Side-chain replacements in a minibinder against RecX

The target is regulatory protein RecX from a Bacteroidales bacterium.

Target sequence: MILNRALTLEKAIQRAQFLCARQERCSYDIMVKLQQWQIPTKDIEKIIANLLENNFINNERYANMFARDKSRFNKWGPIKIAQALRAKRIPEIIIKESIGGLELKEDDCALIYILNKKASSIKAKSPSDLKAKLIRFGVSRGFEYGRVIEIINKYYGEIFE

Starting binder sequence: MRDDRETQRDLYQKIVQQLASAGYSGRSAYELQQRLDEIFRSSSSSSDDDDDIELFERLLRRR

Modelled complex:
């Protein structure tokens, strides 16, 4: 049963708080949602300020969770994660910190995992063709080109010689 | 690894307290908490924000 579409500032705050409690969100994603609800810009600023003040949103907390989850569950490399966070208007300092927290233990594991899985499913004409396809795949997943090469040489070098 | 559910639990409690202090449901805090638990539990696997909001606002209309 859908009631009228007019939103008071108080009801817009209640909706936004509810969404943030159900799932971590960044300030940009909430702003987009409020624009979709046709909330005036002046009121959007008030709602975002309320959410920040009451800790319903925190862009550092969001970026840390986003980077961890995308690396662990989607096997995204740091370049892809950074691009997605930039699209959400997350400051570069926060992006750098969130990605820096991953690189020492999760980055290598994710890259090795996706390369192993891809290698078992690729149809390649030659060892050099396989290597080229693996490189393109690793880069497409957001891993730095030199890092992809280093991992391939370390774990697949026998195949390509 | 940090426990992200601890943050969500704190935010959920803020919502329950804000609604109770405003007299929104007219129900006891226990009943309000049980109704919000149902909403959070039933839509935890959903990604559709509009469906989640509809359930939440339907609860608020039943006072």
């Amino acid at each position: 049963m859908i009631l009228n579409r007019a939103l008071t500032l108080e009801k817009a705050i209640q909706r936004a708080q509810f969404l943030c409690a159900r799932q971590e969100r960044c300030s940009y994603d909430i702003m987009v949602k409020l624009q979709q609800w046709q909330i005036p810009t002046k009121d959007i600023e008030k709602i975002i300020a309320n959410l920040l003040e009451n800790n319903f949103i925190n862009n550092e907390r969001y970026a840390n969770m986003f980077a961890r989850d995308k690396s662990r569950f989607n096997k995204w490399g740091p370049i892809k994660i950074a691009q997605a966070l930039r699209a959400k208007r997350i400051p570069e300092i926060i992006i750098k910190e969130s990605i820096g927290g991953l690189e020492l233990k999760e980055d290598d594991c994710a890259l090795i995992y996706i390369l192993n899985k891809k290698a078992s499913s690729i149809k390649a004409k030659s060892p050099s063709d396989l290597k080229a396809k693996l490189i393109r795949f690793g880069v497409s997943r957001g891993f730095e080109y030199g890092r992809v090469i280093e991992i391939i040489n370390k774990y697949y070098g026998e195949i390509f010689e | 690894m940090r426990d992200d559910r601890e943050t969500q639990r704190d935010l959920y409690q803020k919502i329950v307290q804000q609604l109770a202090s405003a007299g929104y449901s007219g129900r006891s805090a226990y009943e309000l908490q049980q109704r919000l638990d149902e909403i959070f539990r039933s839509s935890s696997s959903s990604s559709d924000d509009d469906d989640d909001i509809e359930l939440f606002e339907r609860l608020l209309r039943r006072r």

All structures and effects described here come from a structure prediction model, and real binding may differ.

According to the prediction, D4R/L11A/D49K makes the binder far worse at holding the target. In the starting design, binder D4 forms a salt bridge with target R68, L11 rests against target A21 and F56, and D49 pairs with target R25 and K33. The mutant has no reliable placement. Both charge reversals probably turn attraction into repulsion, and alanine offers less packing surface, but these effects cannot be separated. The starting sequence remains the working design.

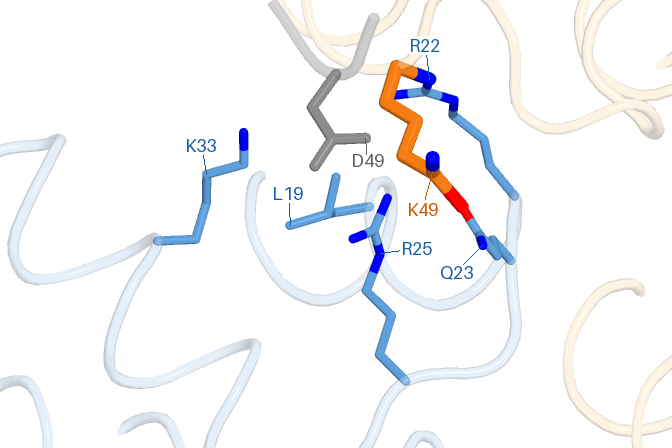
D49K near target L19, R25 and K33, with the old side chain gray, the new one orange and target residues blue. Here and below, any dashes link polar atoms that lie close in one sampled model; the discussion ignores those that don't recur across predictions.

Against the target, the L11K form is predicted to perform better than the working design. Like leucine, this first-helix lysine lies against target A21 and F56. Its charged tip adds a salt bridge with target E24 and hydrogen bonds to the backbone of C20 and F56, while binder Q8 gains bonds to the backbone of C20 and A21. These gains apparently outweigh the nearby positive charge of target R61. L11K is carried forward.

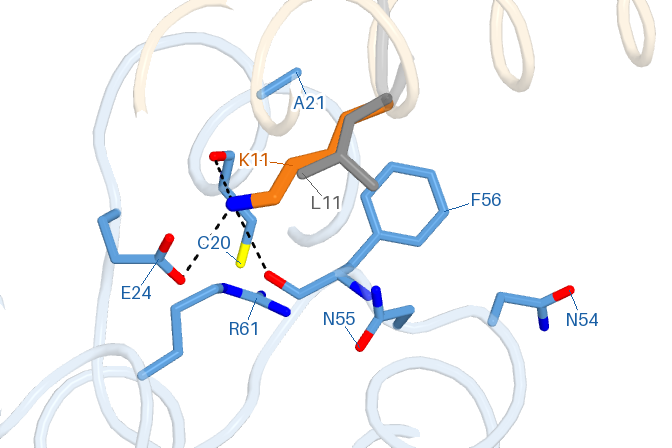
L11K beside target C20, A21, E24, F56 and R61.

For predicted binding, K11I is strongly detrimental. The model can no longer dock the binder with confidence. Isoleucine cannot supply lysine's salt bridge or hydrogen bonds, but neither could leucine, which did dock. Branching close to the backbone may therefore also fit this site poorly. K11 stays.

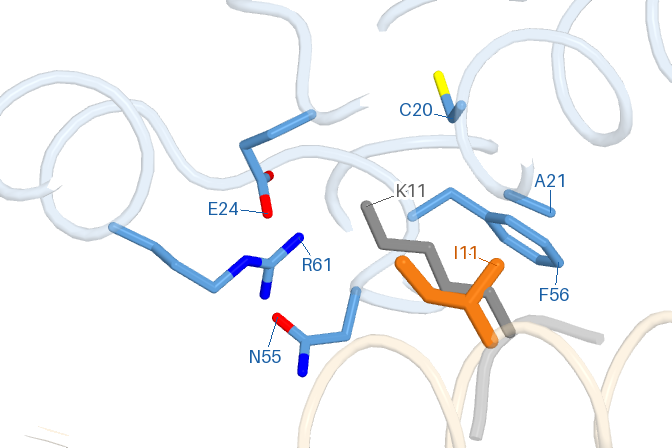
K11I beside target C20, A21, E24 and F56.

There is reason to expect that Q8I/K11Q/F56M makes binding much weaker. No dependable complex emerges. Isoleucine lacks the amide with which Q8 bonds to the target backbone, glutamine lacks K11's charge, and methionine removes the ring that binder F56 first laid against target Q14 and F18. Any of these could matter, and none is kept.

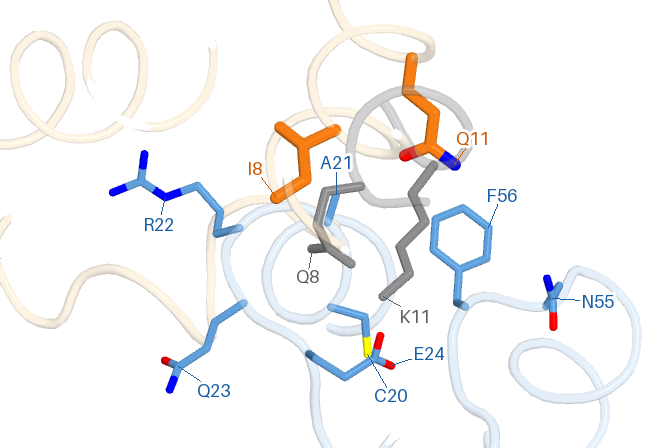
K11Q and Q8I, laid onto the earlier design's pose, near target C20, A21 and E24.

In the model, D4S/I39L/L60T leaves the binder no better or worse at holding the target. On the second helix, L39 preserves isoleucine's packing with target F18 and its backbone hydrogen bond with R22. Binder D4 and L60 only graze the target in the working design, so losing those contacts plausibly costs little. Binder S43 also loses its bond to R22. The working design is unchanged.

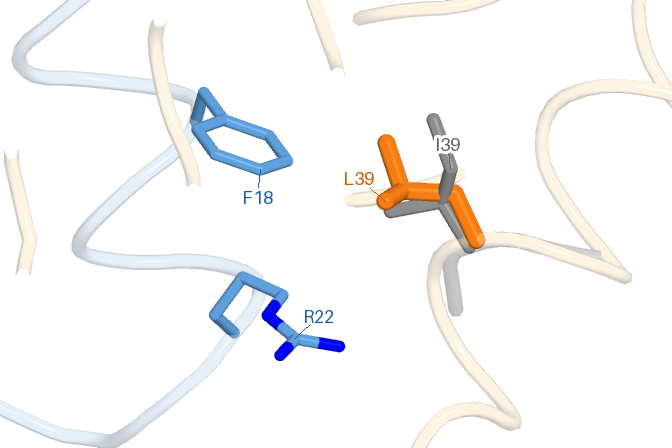
I39L beside target F18 and R22.

The F40K form is expected to perform far worse than the working design. Binder F40 sits against target A21 and R22, and with lysine there the binding position becomes uncertain. The likely problem is exchanging a hydrophobic group for a positive charge next to an arginine. F40 is retained.

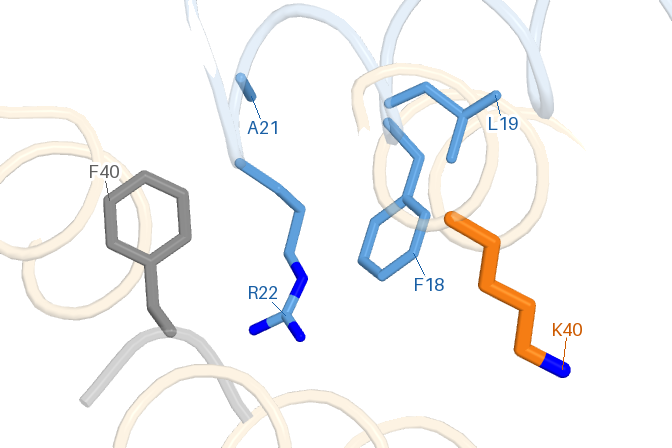
F40K, laid onto the earlier design's pose, near target F18, A21 and R22.

For binding to the target, I39Q/D49W/L60N is computed to be detrimental. On the third helix, W49 spreads over target L19, R25, I30 and K33 but gives up aspartate's salt bridges. Q39 loses touch with target F18 and R22, while position 60 stays marginal. Other contacts shift both ways. Added packing seems not to repay the lost polar contacts, and the mutant is dropped.

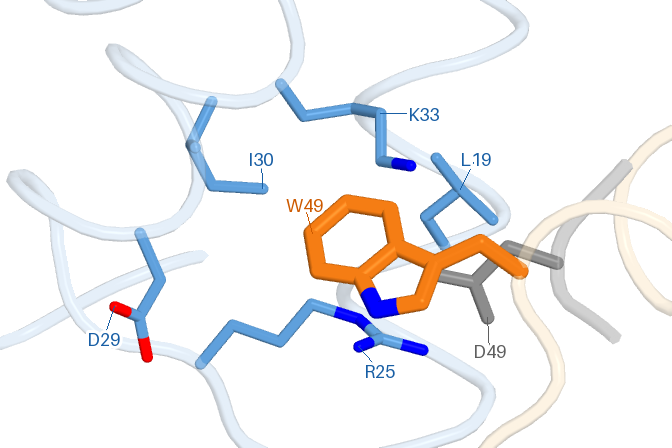
D49W among target L19, R25, I30 and K33.

Q8W is expected to make binding much weaker. Tryptophan keeps the hydrogen bond to the backbone of target A21 but loses the one to C20. Binder K11 gains packing with C20, and S43 loses its bond to target R22. Such modest changes do not fully explain so large a drop, though the bulky ring may be hard to accommodate. Q8 stays.

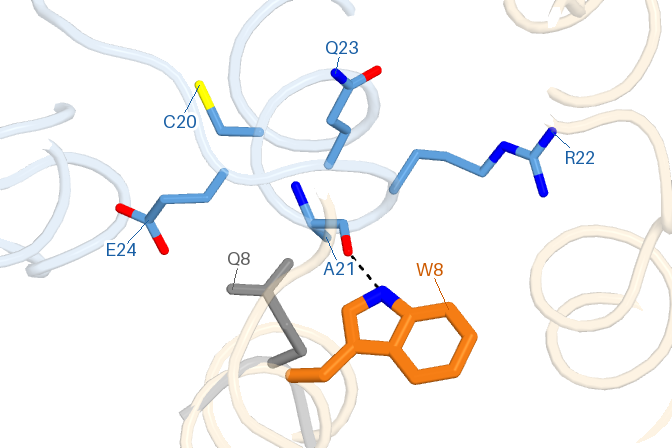
Q8W beside target C20, A21 and R22.

According to the prediction, D49S/D50N/I53V makes the binder far worse at holding the target. The model settles on no trustworthy arrangement. Serine removes the charge facing target R25 and K33, and valine shortens a side chain nestled among target R15, L19 and W37. Binder D50 only brushed W37, but neutralizing it further reduces the negative charge facing a basic surface. The replacements are discarded.

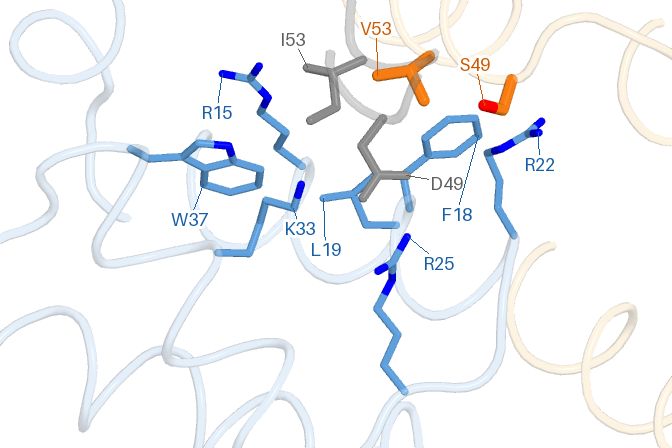
I53V and D49S near target R15, L19, R25, K33 and W37.

Against the target, the D49A/I53V/E57K form is predicted to perform far worse than the working design. Docking is again uncertain. Besides neutralizing position 49 and trimming position 53, this mutant puts a positive charge where binder E57 paired with target R15. The result suggests that the third helix needs its acids, although the shared I53V could contribute to both losses. Nothing is carried forward.

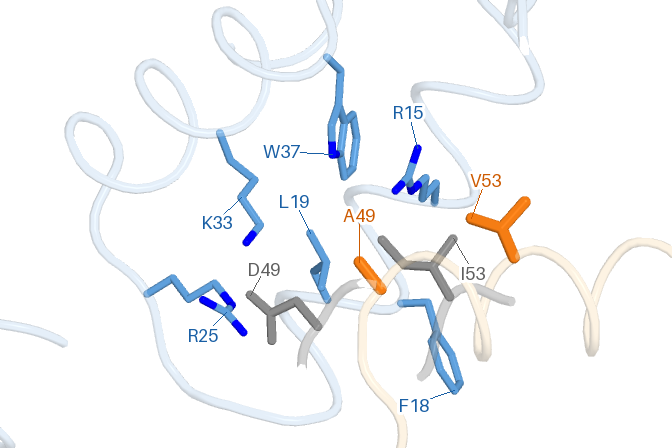
D49A and I53V near target R15, L19, R25, K33 and W37.

For modelled binding, D4Q/K11R/Q18D is detrimental. R11 keeps the salt bridge with target E24 and the packing with A21 and F56, but not lysine's hydrogen bonds to the backbone. Binder Q8 and K14 also lose bonds, to target C20 and N54 respectively. Positions 4 and 18 remain peripheral, which suggests, without proving, that the shape of the charged tip at 11 matters. The working design stands.

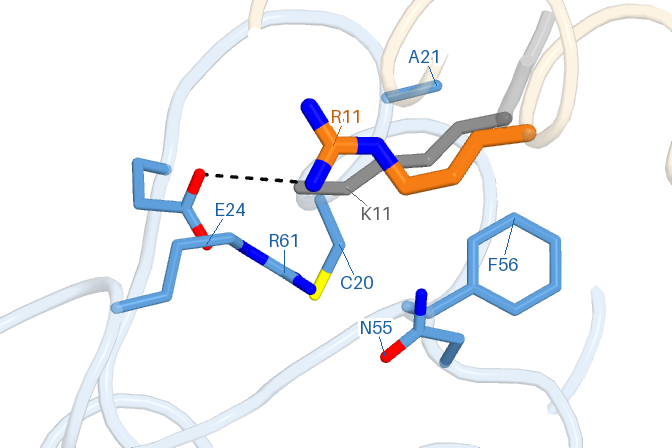
K11R beside target C20, A21, E24, F56 and R61.

There is reason to expect that T7M/S43L/S44A makes binding stronger. M7 lies against target R61, as threonine did. In the loop before the third helix, L43 adds packing with target F18 and R22 and hydrogen-bonds to R22 through the backbone, while A44 comes into light contact with it. Binder Q18 gains a bond to target Q17, and Q8 loses its bond to C20. Better nonpolar coverage of F18 and R22 is a plausible explanation, though no replacement is tested alone. All three enter the working design.

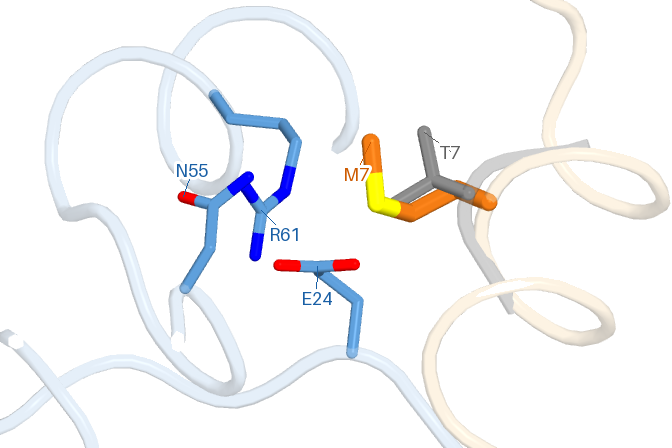
T7M near target E24, N55 and R61.

The prediction is that K11Y/F40W/F56W makes the binder far worse at holding the target. No convincing bound structure is found. Tyrosine removes the charge that pairs with target E24, and both tryptophans enlarge binder side chains already touching target F18, so crowding may add to the loss. The mutant is set aside.

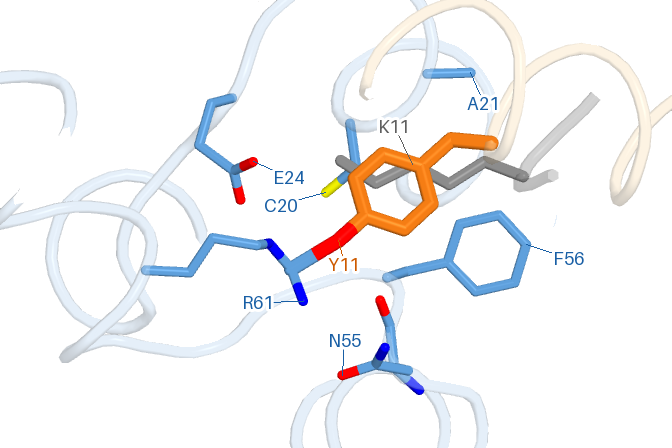
K11Y beside target C20, A21, E24 and F56.

The E6P form is computed to perform worse than the working design. Neither residue makes lasting contact with the target, yet binder D4 loses the salt bridge with target R68 that it has in the current working design. Proline lacks a backbone NH and may distort the start of the first helix, an indirect effect. E6 is kept.

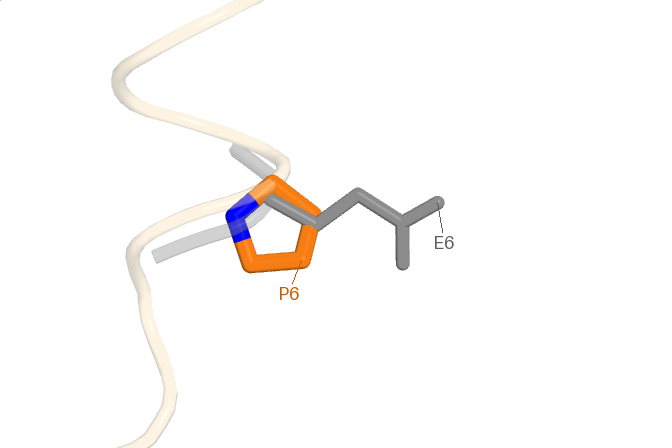
E6P, with no target residue close enough to be drawn.

For predicted binding, I15L/I53L/E57R is strongly detrimental. The binder's placement becomes unreliable. The leucines reshape the side chains at 15, against target Q17 and F56, and at 53, against target R15, F18, L19 and W37. Arginine at 57 would face target R15, a likely repulsion as with lysine, but the leucines may share responsibility. None is adopted.

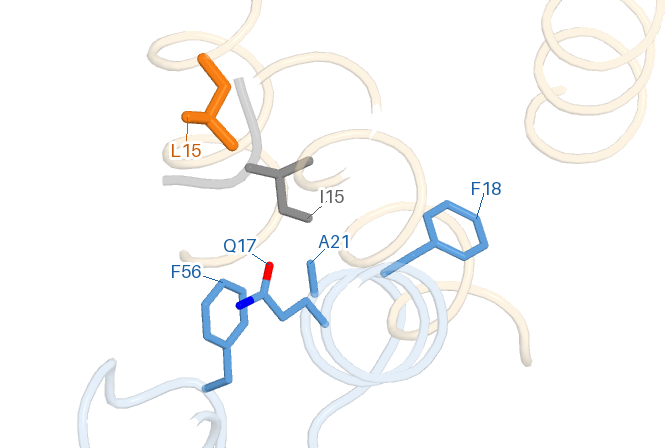
I15L, laid onto the earlier design's pose, near target Q17, F18, A21 and F56.

Q18N/I39A/F40L is expected to make binding stronger. N18 gives up the hydrogen bond to target Q17, A39 loses a faint contact with target F18, and L40 only skims F18 and R22, where phenylalanine lay against these and A21. Binder D52 also loses its packing with F18, but Y12 now settles against F18 and A21. The smaller side chains may make room for that tyrosine, although the contacts alone do not establish the cause. These replacements are kept.

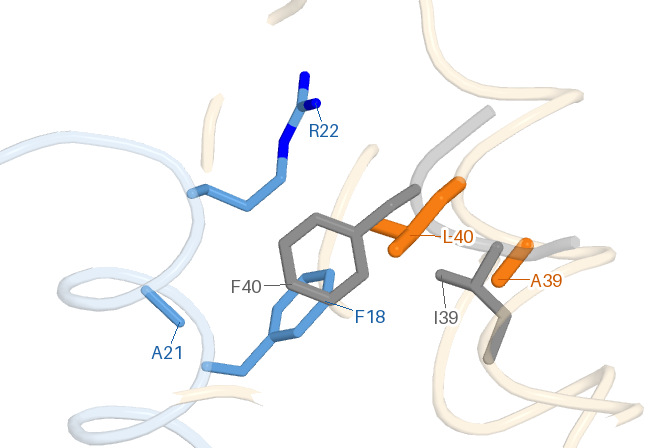
F40L and I39A near target F18, A21 and R22.

This mutant is the best design overall, predicted to bind far better than the start. It carries T7M/L11K/Q18N/I39A/F40L/S43L/S44A.

Final binder sequence: MRDDREMQRDKYQKIVQNLASAGYSGRSAYELQQRLDEALRSLASSSDDDDDIELFERLLRRR

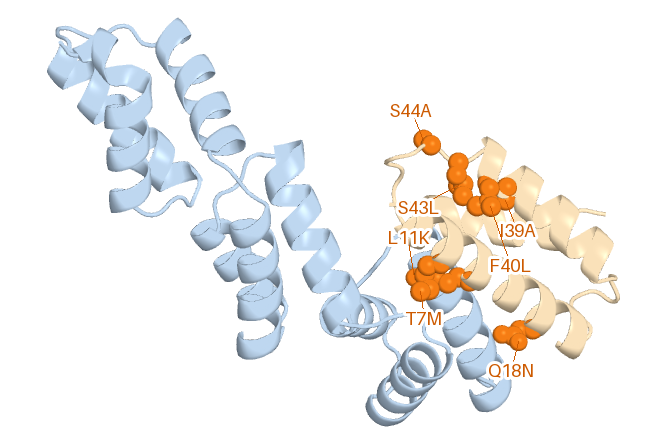
The final complex, with the target pale blue, the binder pale orange and side chains that differ from the start as orange spheres.

On the binder's first helix, the predictions favor lysine at 11, whose stem covers target A21 and F56 while its tip reaches E24 and the backbone. They also favor glutamine at 8 for backbone hydrogen bonds. Binder K14 and I15 complete the contact around target F56, and D4 and M7 meet target R68 and R61.

Around target F18, A21 and R22, the predictions favor mostly nonpolar coverage, supplied by binder Y12, L43 and F56, and an aromatic ring at 40 is not required. On the third helix they favor acids, with D49 facing target R25 and K33, D52 facing R22 and E57 facing R15, alongside I53 against L19 and W37. Support for these positions comes from contacts and combined replacements, so their individual weights are uncertain.

The predictions most clearly argue against isoleucine at 11, tryptophan at 8, lysine at 40 and proline at 6, each tested alone, and more tentatively against neutralizing or reversing the acids at 49 and 57.